# Designing a minibinder for a diphosphokinase

The target is 2-amino-4-hydroxy-6-hydroxymethyldihydropteridine diphosphokinase from Bacilli.

Target sequence: MMNDVYISAGSNMGDRESYLEFALKELERLESFAIQSISPIYETAPIGYTEQPPFLNLALHGKTAYSPSELLKQVQEIEKKAQRVRDIRWGPRTLDLDILLYNQETIIMDNLVIPHPRMKERGFVIIPLYDIAPHLMLLPEQLPIEQLYRQFAHEVGIVKWSEGRLSVSKIVES

Starting minibinder: EMDLTERYKKLKRNKNPEEYKKEMKEFLKLLKKLLKKKYGDDYDDYYYEYYDYLEKEYEKLKEKQ

Every structure and binding effect described here is computed, not measured.

## Helix 2 and the target's Ile108 strand

What happens on changing binder leucine 34 to lysine, in helix 2?

Prediction: The modelled interface is about unchanged. Leu34 rests against the target's Ile108, Met109 and Asp110. Lysine's long hydrocarbon stem keeps the first two contacts while its charged tip pairs with Asp110, but the salt bridge brings no net gain. The starting design remains the current lead.

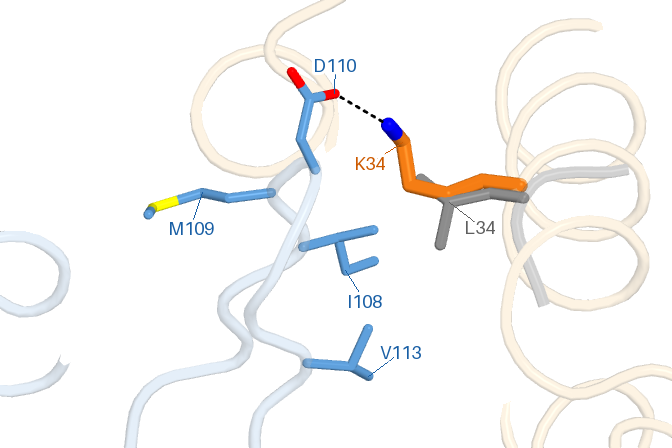
Leucine 34 to lysine beside Ile108, Met109 and Asp110, with the old side chain gray, the new one orange and target residues blue. The close-ups each come from a single predicted structure, whose polar contacts are dashed; the text counts only contacts that most of the models share.

How does a mutant fare with aspartate 3 to asparagine in the N-terminal loop, leucine 34 to phenylalanine, and tyrosine 53 to phenylalanine in helix 3?

Prediction: It is expected to bind about as well as the current lead, which stays. Asn3 lets go of the target's Met109, while Phe34 keeps leucine's contacts and also reaches Val113. Phe53 lies against the target's Pro140 and Glu141, as tyrosine does.

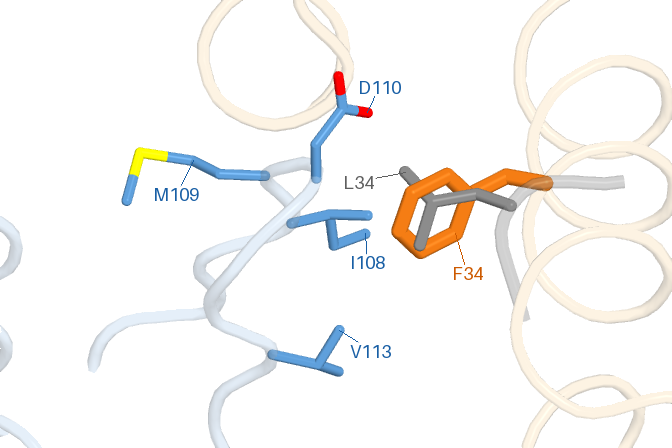
Leucine 34 to phenylalanine, with target Ile108, Met109, Asp110 and Val113.

What about glutamate 1 to serine, leucine 34 to methionine and, in helix 3, tyrosine 46 to arginine?

Prediction: The modelled interface deteriorates sharply, and the binder cannot be placed reliably. In the current lead, Tyr46 covers the target's Val113 and Pro117 and hydrogen-bonds to the Pro115 backbone. Swapping that ring for a positive charge near the target's Arg118 and Lys120 is a plausible cause, though the three substitutions are not separated.

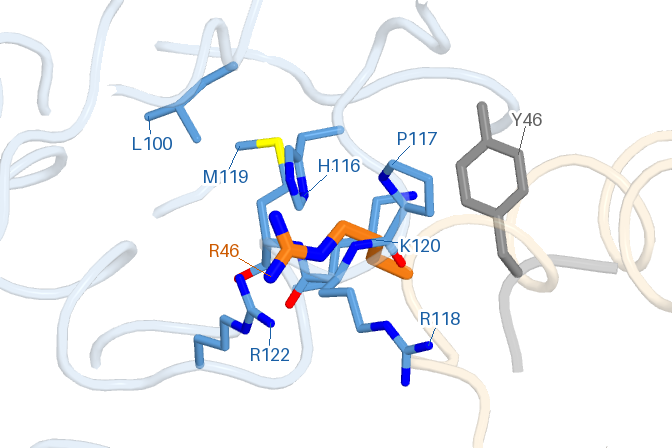
Tyrosine 46 to arginine, laid onto the earlier design's pose, near target Pro117, Arg118 and Lys120.

What does leucine 34 to tryptophan do alone?

Prediction: It is predicted to destabilize the complex. Trp34 keeps leucine's partners and adds the target's Val113, so lost packing is not the explanation. Since lysine and phenylalanine appear tolerated, the double ring may simply be too bulky.

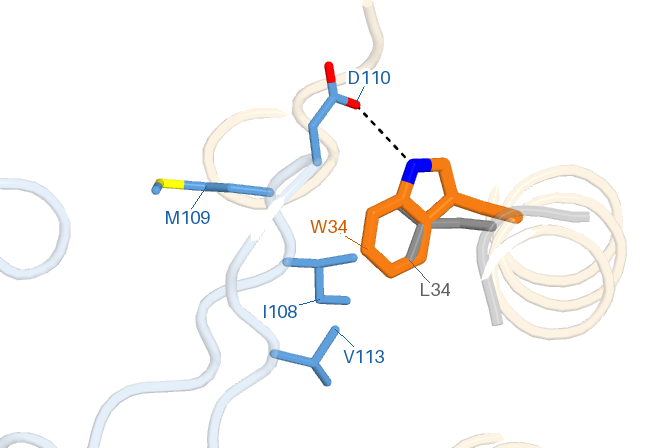
Leucine 34 to tryptophan, with target Ile108, Met109, Asp110 and Val113.

## Helix 3 and the target's charged residues

Does aspartate 42 to histidine, in helix 3, make a difference?

Prediction: The modelled interface holds roughly steady, and the substitution is not kept. Both side chains only graze the target's Arg118, so the position seems to contribute little in this design.

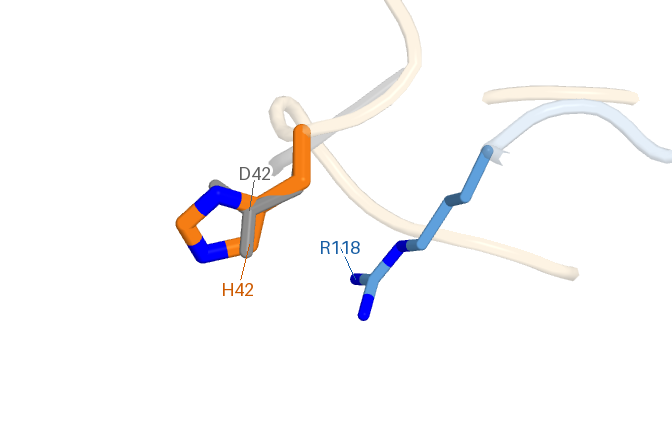
Aspartate 42 to histidine beside target Arg118.

What follows from aspartate 42 to asparagine together with glutamate 49 to phenylalanine, also in helix 3?

Prediction: This mutant is expected to be a much weaker binder, with no dependable docked position. In the current lead, Glu49 lies along the target's Lys120 and forms a salt bridge with it, which phenylalanine cannot do. Given the tolerance for histidine at 42, position 49 is the likelier cause.

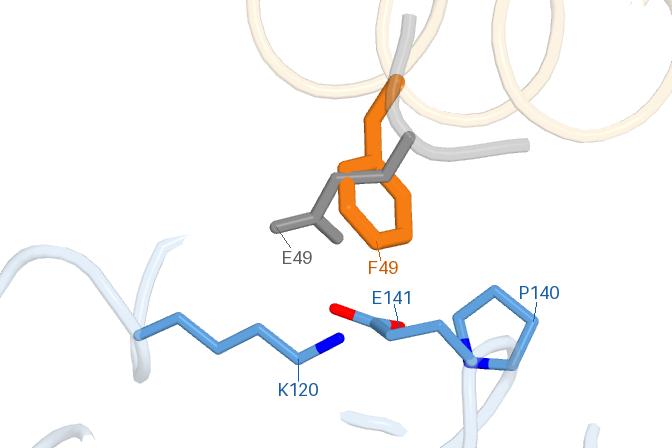
Glutamate 49 to phenylalanine among target Lys120, Pro140 and Glu141.

How about glutamate 1 to serine at the N-terminus, with aspartate 45 to serine in helix 3?

Prediction: The modelled interface improves, and this mutant becomes the current lead. Asp45 holds a negative charge close to the target's Glu121, whereas Ser45 hydrogen-bonds to it. Ser1 rests against the target's Asp110, replacing Glu1's backbone hydrogen bond there. Relief of repulsion is a reasonable explanation, but either substitution could contribute.

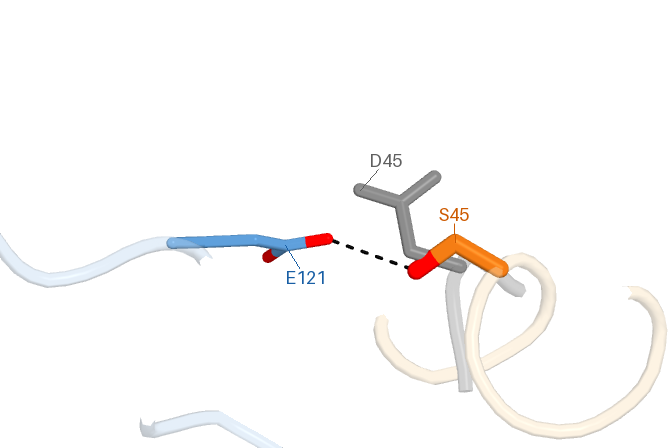
Aspartate 45 to serine beside target Glu121.

## Helix 2 and the N-terminal segment

What is the effect of phenylalanine 27 to leucine, in helix 2?

Prediction: The complex is predicted to be strongly destabilized, and no convincing pose remains. Phe27 presses on the target's Ile108, as do binder Leu4, Leu31 and Leu34. Leucine is hydrophobic too, but may be too small to fill the ring's place in this cluster.

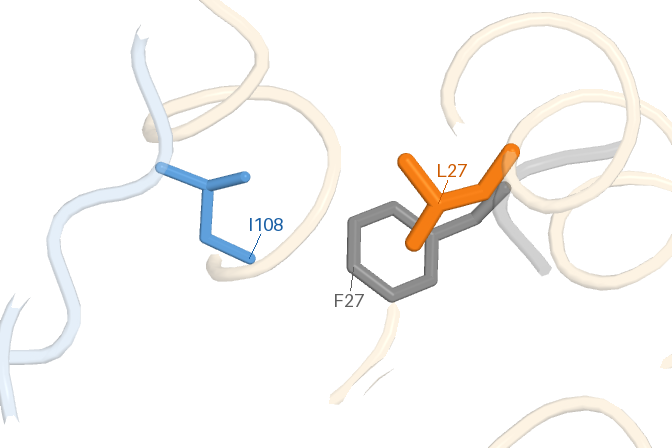
Phenylalanine 27 to leucine beside target Ile108.

And tyrosine 39 to histidine, at the end of the same helix?

Prediction: The modelled interface deteriorates greatly, leaving the binder's placement uncertain. Tyr39 sits against the target's Pro117. Aromatic faces pair well with proline rings, and the smaller, more polar histidine probably makes a poor replacement.

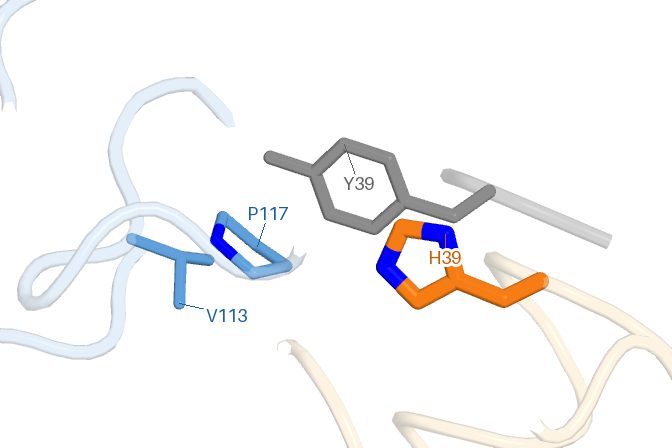
Tyrosine 39 to histidine, laid onto the earlier design's pose, with target Val113 and Pro117.

What comes of aspartate 3 to tryptophan, in the N-terminal loop?

Prediction: A weaker binder is expected. Asp3 touches the target's Met109, but Trp3 finds no lasting partner. Binder Met2 picks up Met109 while losing its backbone hydrogen bonds to the target's Asp110, and binder Leu4 loses its own to Ile108. The large ring may disturb how this segment lies along the target.

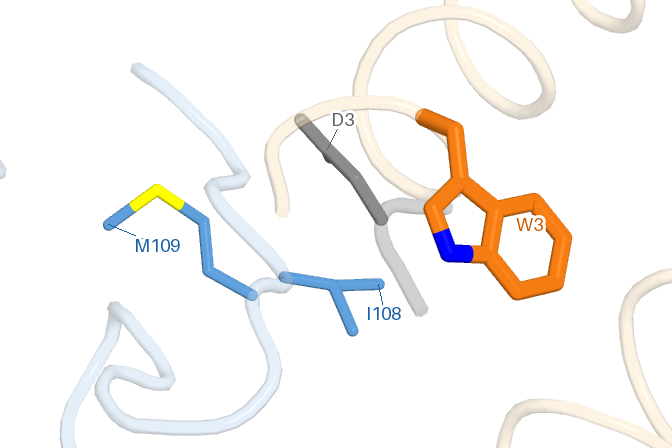
Aspartate 3 to tryptophan, with target Ile108 and Met109.

How do methionine 2 to glutamine, threonine 5 to glutamate in helix 1, and leucine 31 to phenylalanine in helix 2 behave together?

Prediction: They are predicted to destabilize the complex severely. Gln2 lacks Met2's backbone bonds to the target's Asp110. Glu5 still hydrogen-bonds to the target's Ile108 backbone but gives up threonine's contact with Ile107, while Phe31 stays on Ile108. Binder Leu4 also loses its backbone bond. The N-terminal segment seems to loosen, though no single substitution can be blamed.

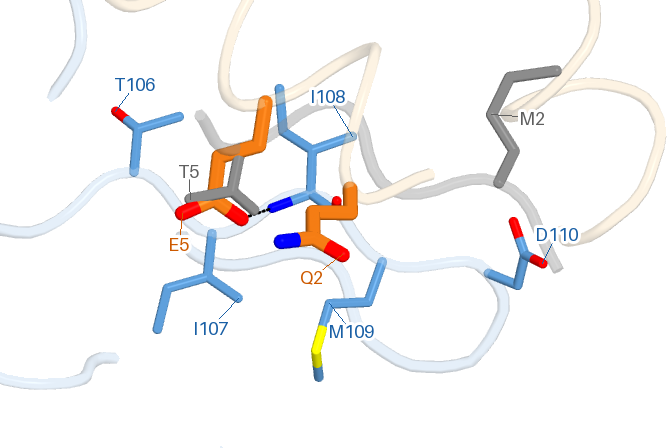
Threonine 5 to glutamate and methionine 2 to glutamine, along target Thr106 to Asp110.

## Helix 3 and its surroundings

What results from aspartate 42 to glutamate, serine 45 to lysine and glutamate 49 to glutamine, all in helix 3?

Prediction: The trio is predicted to stabilize the complex and is carried forward as the current lead. Glu42 preserves the salt bridge that Asp42 now makes with the target's Arg118. Lys45 turns a hydrogen bond with the target's Glu121 into a salt bridge. Gln49 trades a salt bridge for a hydrogen bond to the target's Lys120, shedding a negative charge near Glu141. Binder Tyr46 also gains a hydrogen bond to Glu121. Better charge matching probably helps, but the credit belongs to the set.

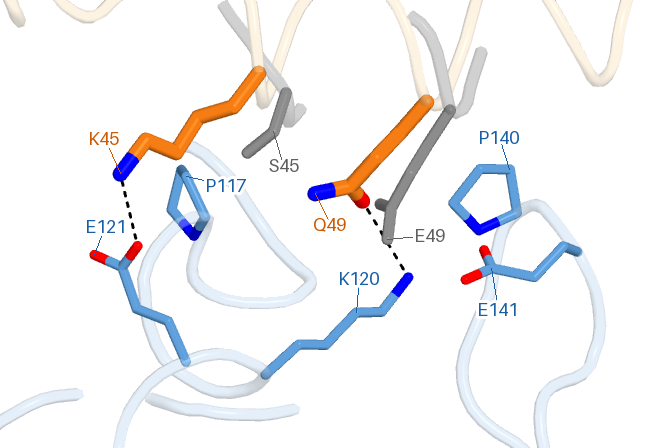
Glutamate 49 to glutamine and serine 45 to lysine, near target Lys120, Glu121 and Glu141.

Where does tyrosine 50 to aspartate, further along helix 3, leave the design?

Prediction: It is expected to be a far weaker binder, and no trustworthy pose emerges. Tyr50 spans the target's Thr106, Ile108 and Pro140. Aspartate is likely too short to cover them, and puts a charge on a largely nonpolar patch.

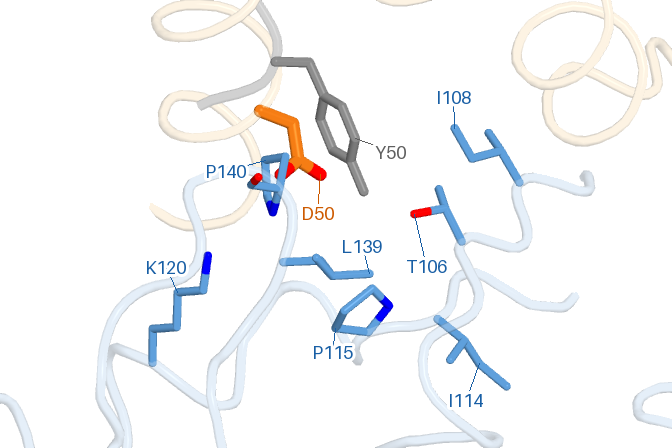
Tyrosine 50 to aspartate, laid onto the earlier design's pose, near target Thr106, Ile108 and Pro140.

What of lysine 45 to leucine combined with tyrosine 46 to glutamine?

Prediction: The modelled interface deteriorates. Leu45 touches the target's Glu121 but cannot form lysine's salt bridge. Gln46 stays on the target's Pro117 and hydrogen-bonds to its backbone, yet loses tyrosine's contact with Arg118 and bond to Glu121. Losing both polar links to Glu121 may explain the decline.

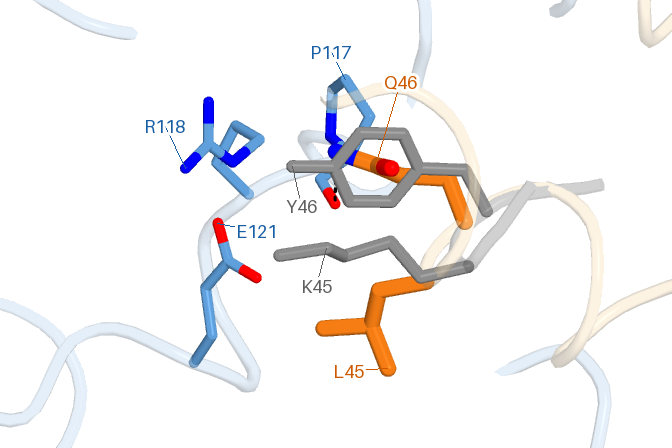
Tyrosine 46 to glutamine and lysine 45 to leucine, with target Pro117, Arg118 and Glu121.

How does tyrosine 50 to phenylalanine compare with the current lead?

Prediction: It is predicted to destabilize the complex. Phe50 touches the same target residues, Thr106, Ile108 and Pro140, although binder Tyr46 loses its bond to the target's Glu121. The hydroxyl seems to matter, but the contacts at position 50 do not show why.

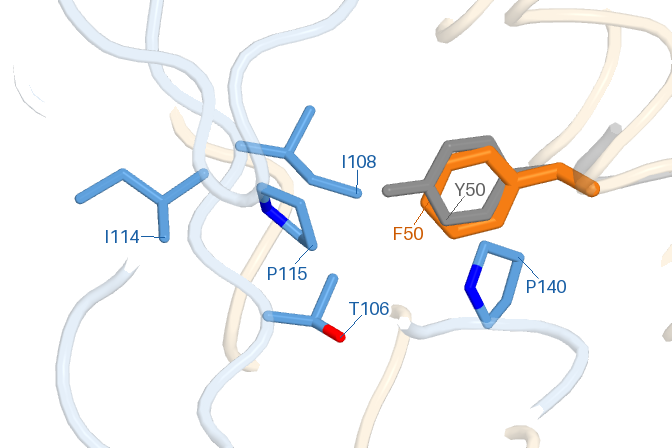
Tyrosine 50 to phenylalanine, with target Thr106, Ile108 and Pro140.

What happens with leucine 34 to glutamate, glutamine 49 to glutamate and tyrosine 53 to glutamine?

Prediction: Much weaker binding is expected, and the binder has no reliable placement. Glu34 brings a negative charge to a position beside the target's Asp110, Glu49 restores one near the target's Glu141, and Gln53 removes the ring lying on Pro140. Any of these could contribute.

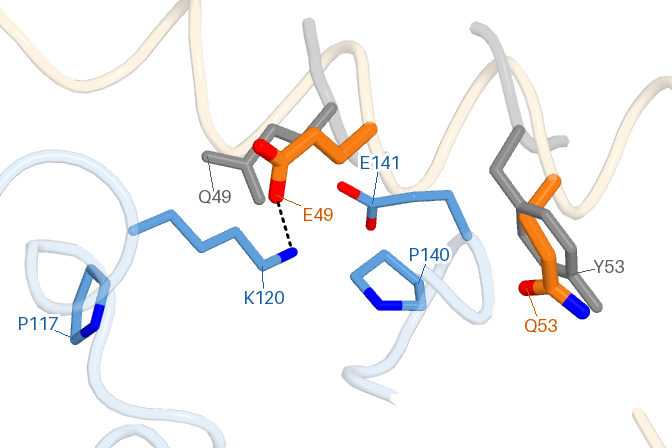
Glutamine 49 to glutamate and tyrosine 53 to glutamine, near target Lys120, Pro140 and Glu141.

What does tyrosine 53 to valine do on its own?

Prediction: The modelled interface improves, making this mutant the current lead. Tyr53 touches only the target's Pro140, while Val53 touches Glu141 too. A compact nonpolar side chain may fit more snugly, but tyrosine reaches both residues in other designs, so the added contact is not a full explanation.

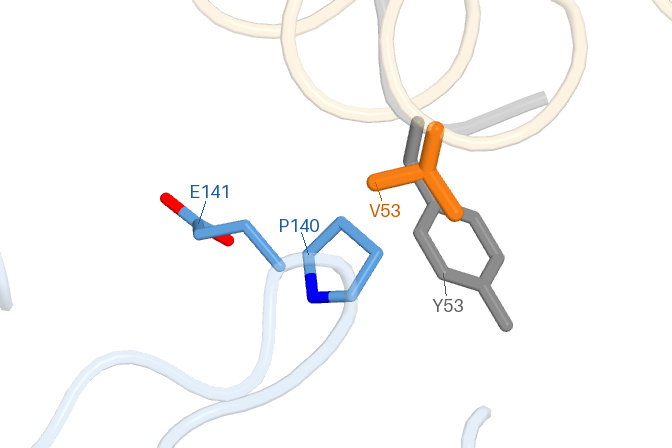
Tyrosine 53 to valine, with target Pro140 and Glu141.

How does the design respond to aspartate 3 to asparagine, leucine 30 to glycine in helix 2, and valine 53 to tyrosine?

Prediction: The mutant is expected to be a weaker binder. Tyr53 keeps valine's partners but reverses a favorable substitution. Asn3 leaves the target's Met109, and binder Met2 and Leu4 lose their backbone bonds to the target. Position 30 has no stable target contact, though glycine could weaken the helix.

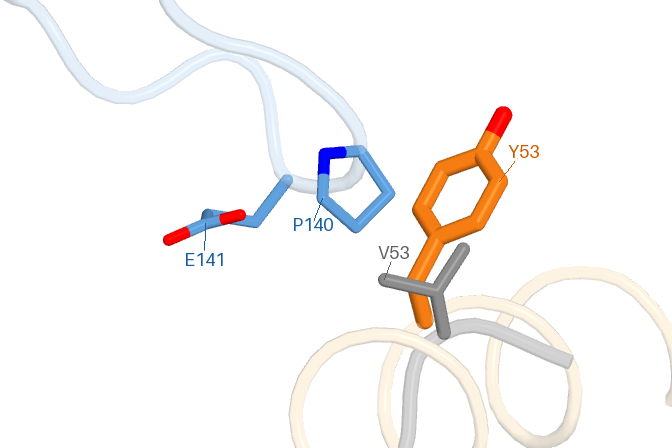
Valine 53 to tyrosine, with target Pro140 and Glu141.

What about aspartate 3 to asparagine alongside two helix 3 substitutions, aspartate 52 to asparagine and lysine 64 to alanine?

Prediction: The complex is predicted to be about as stable, so the current lead stands. Asn3 retains contact with the target's Met109, and positions 52 and 64 have no lasting target partner before or after. Binder Tyr8 slips off the target's Ile108 at little apparent cost.

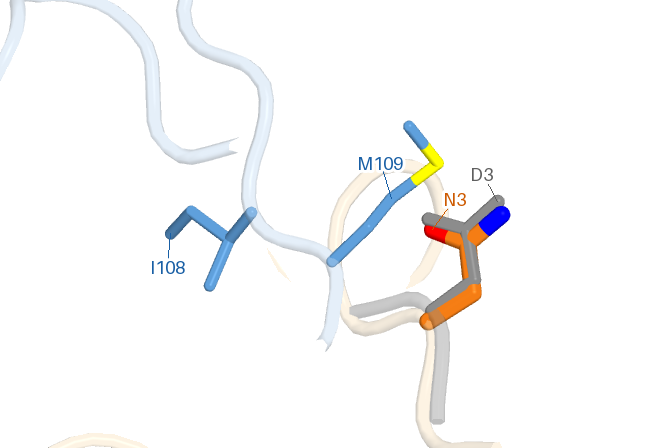
Aspartate 3 to asparagine, with target Ile108 and Met109.

## The whole interface

The best design carries Ser1, Glu42, Lys45, Gln49 and Val53. Its interface is confidently modelled, and it is expected to be a far stronger binder than the starting design.

Final sequence: SMDLTERYKKLKRNKNPEEYKKEMKEFLKLLKKLLKKKYGDEYDKYYYQYYDVLEKEYEKLKEKQ

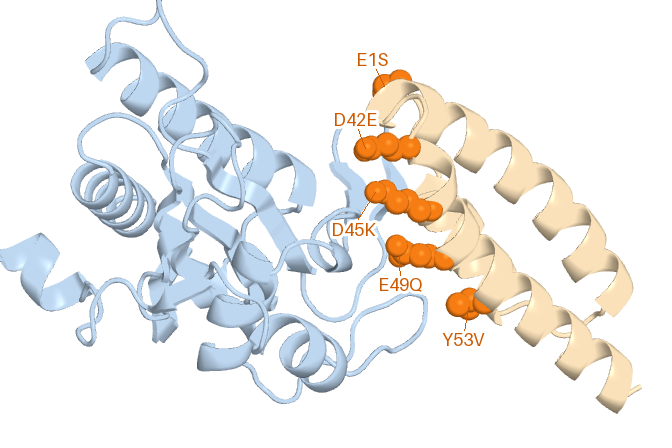
The final complex, with the target pale blue, the binder pale orange and side chains that differ from the start as orange spheres.

The predictions favor a hydrophobic cluster around the target's Ile108, built from binder Leu4, Tyr8, Phe27, Leu31, Leu34 and Tyr50. Beside it, the binder's N-terminal backbone hydrogen-bonds to the target's Ile108 and Asp110. Large rings are preferred at binder positions 27 and 39 and probably 46, the last two covering the target's Pro117. Position 50 does best with tyrosine, and position 53 with a compact valine against the target's Pro140.

Along helix 3, the favored combination is an acid at 42 for the target's Arg118, a base at 45 for Glu121, and a neutral hydrogen-bonding side chain at 49 for Lys120. The predictions argue against shrinking the rings at 27, 39 and 50, placing tryptophan at 3 or 34 and, less certainly, setting acidic side chains beside the target's Asp110, Glu121 or Glu141.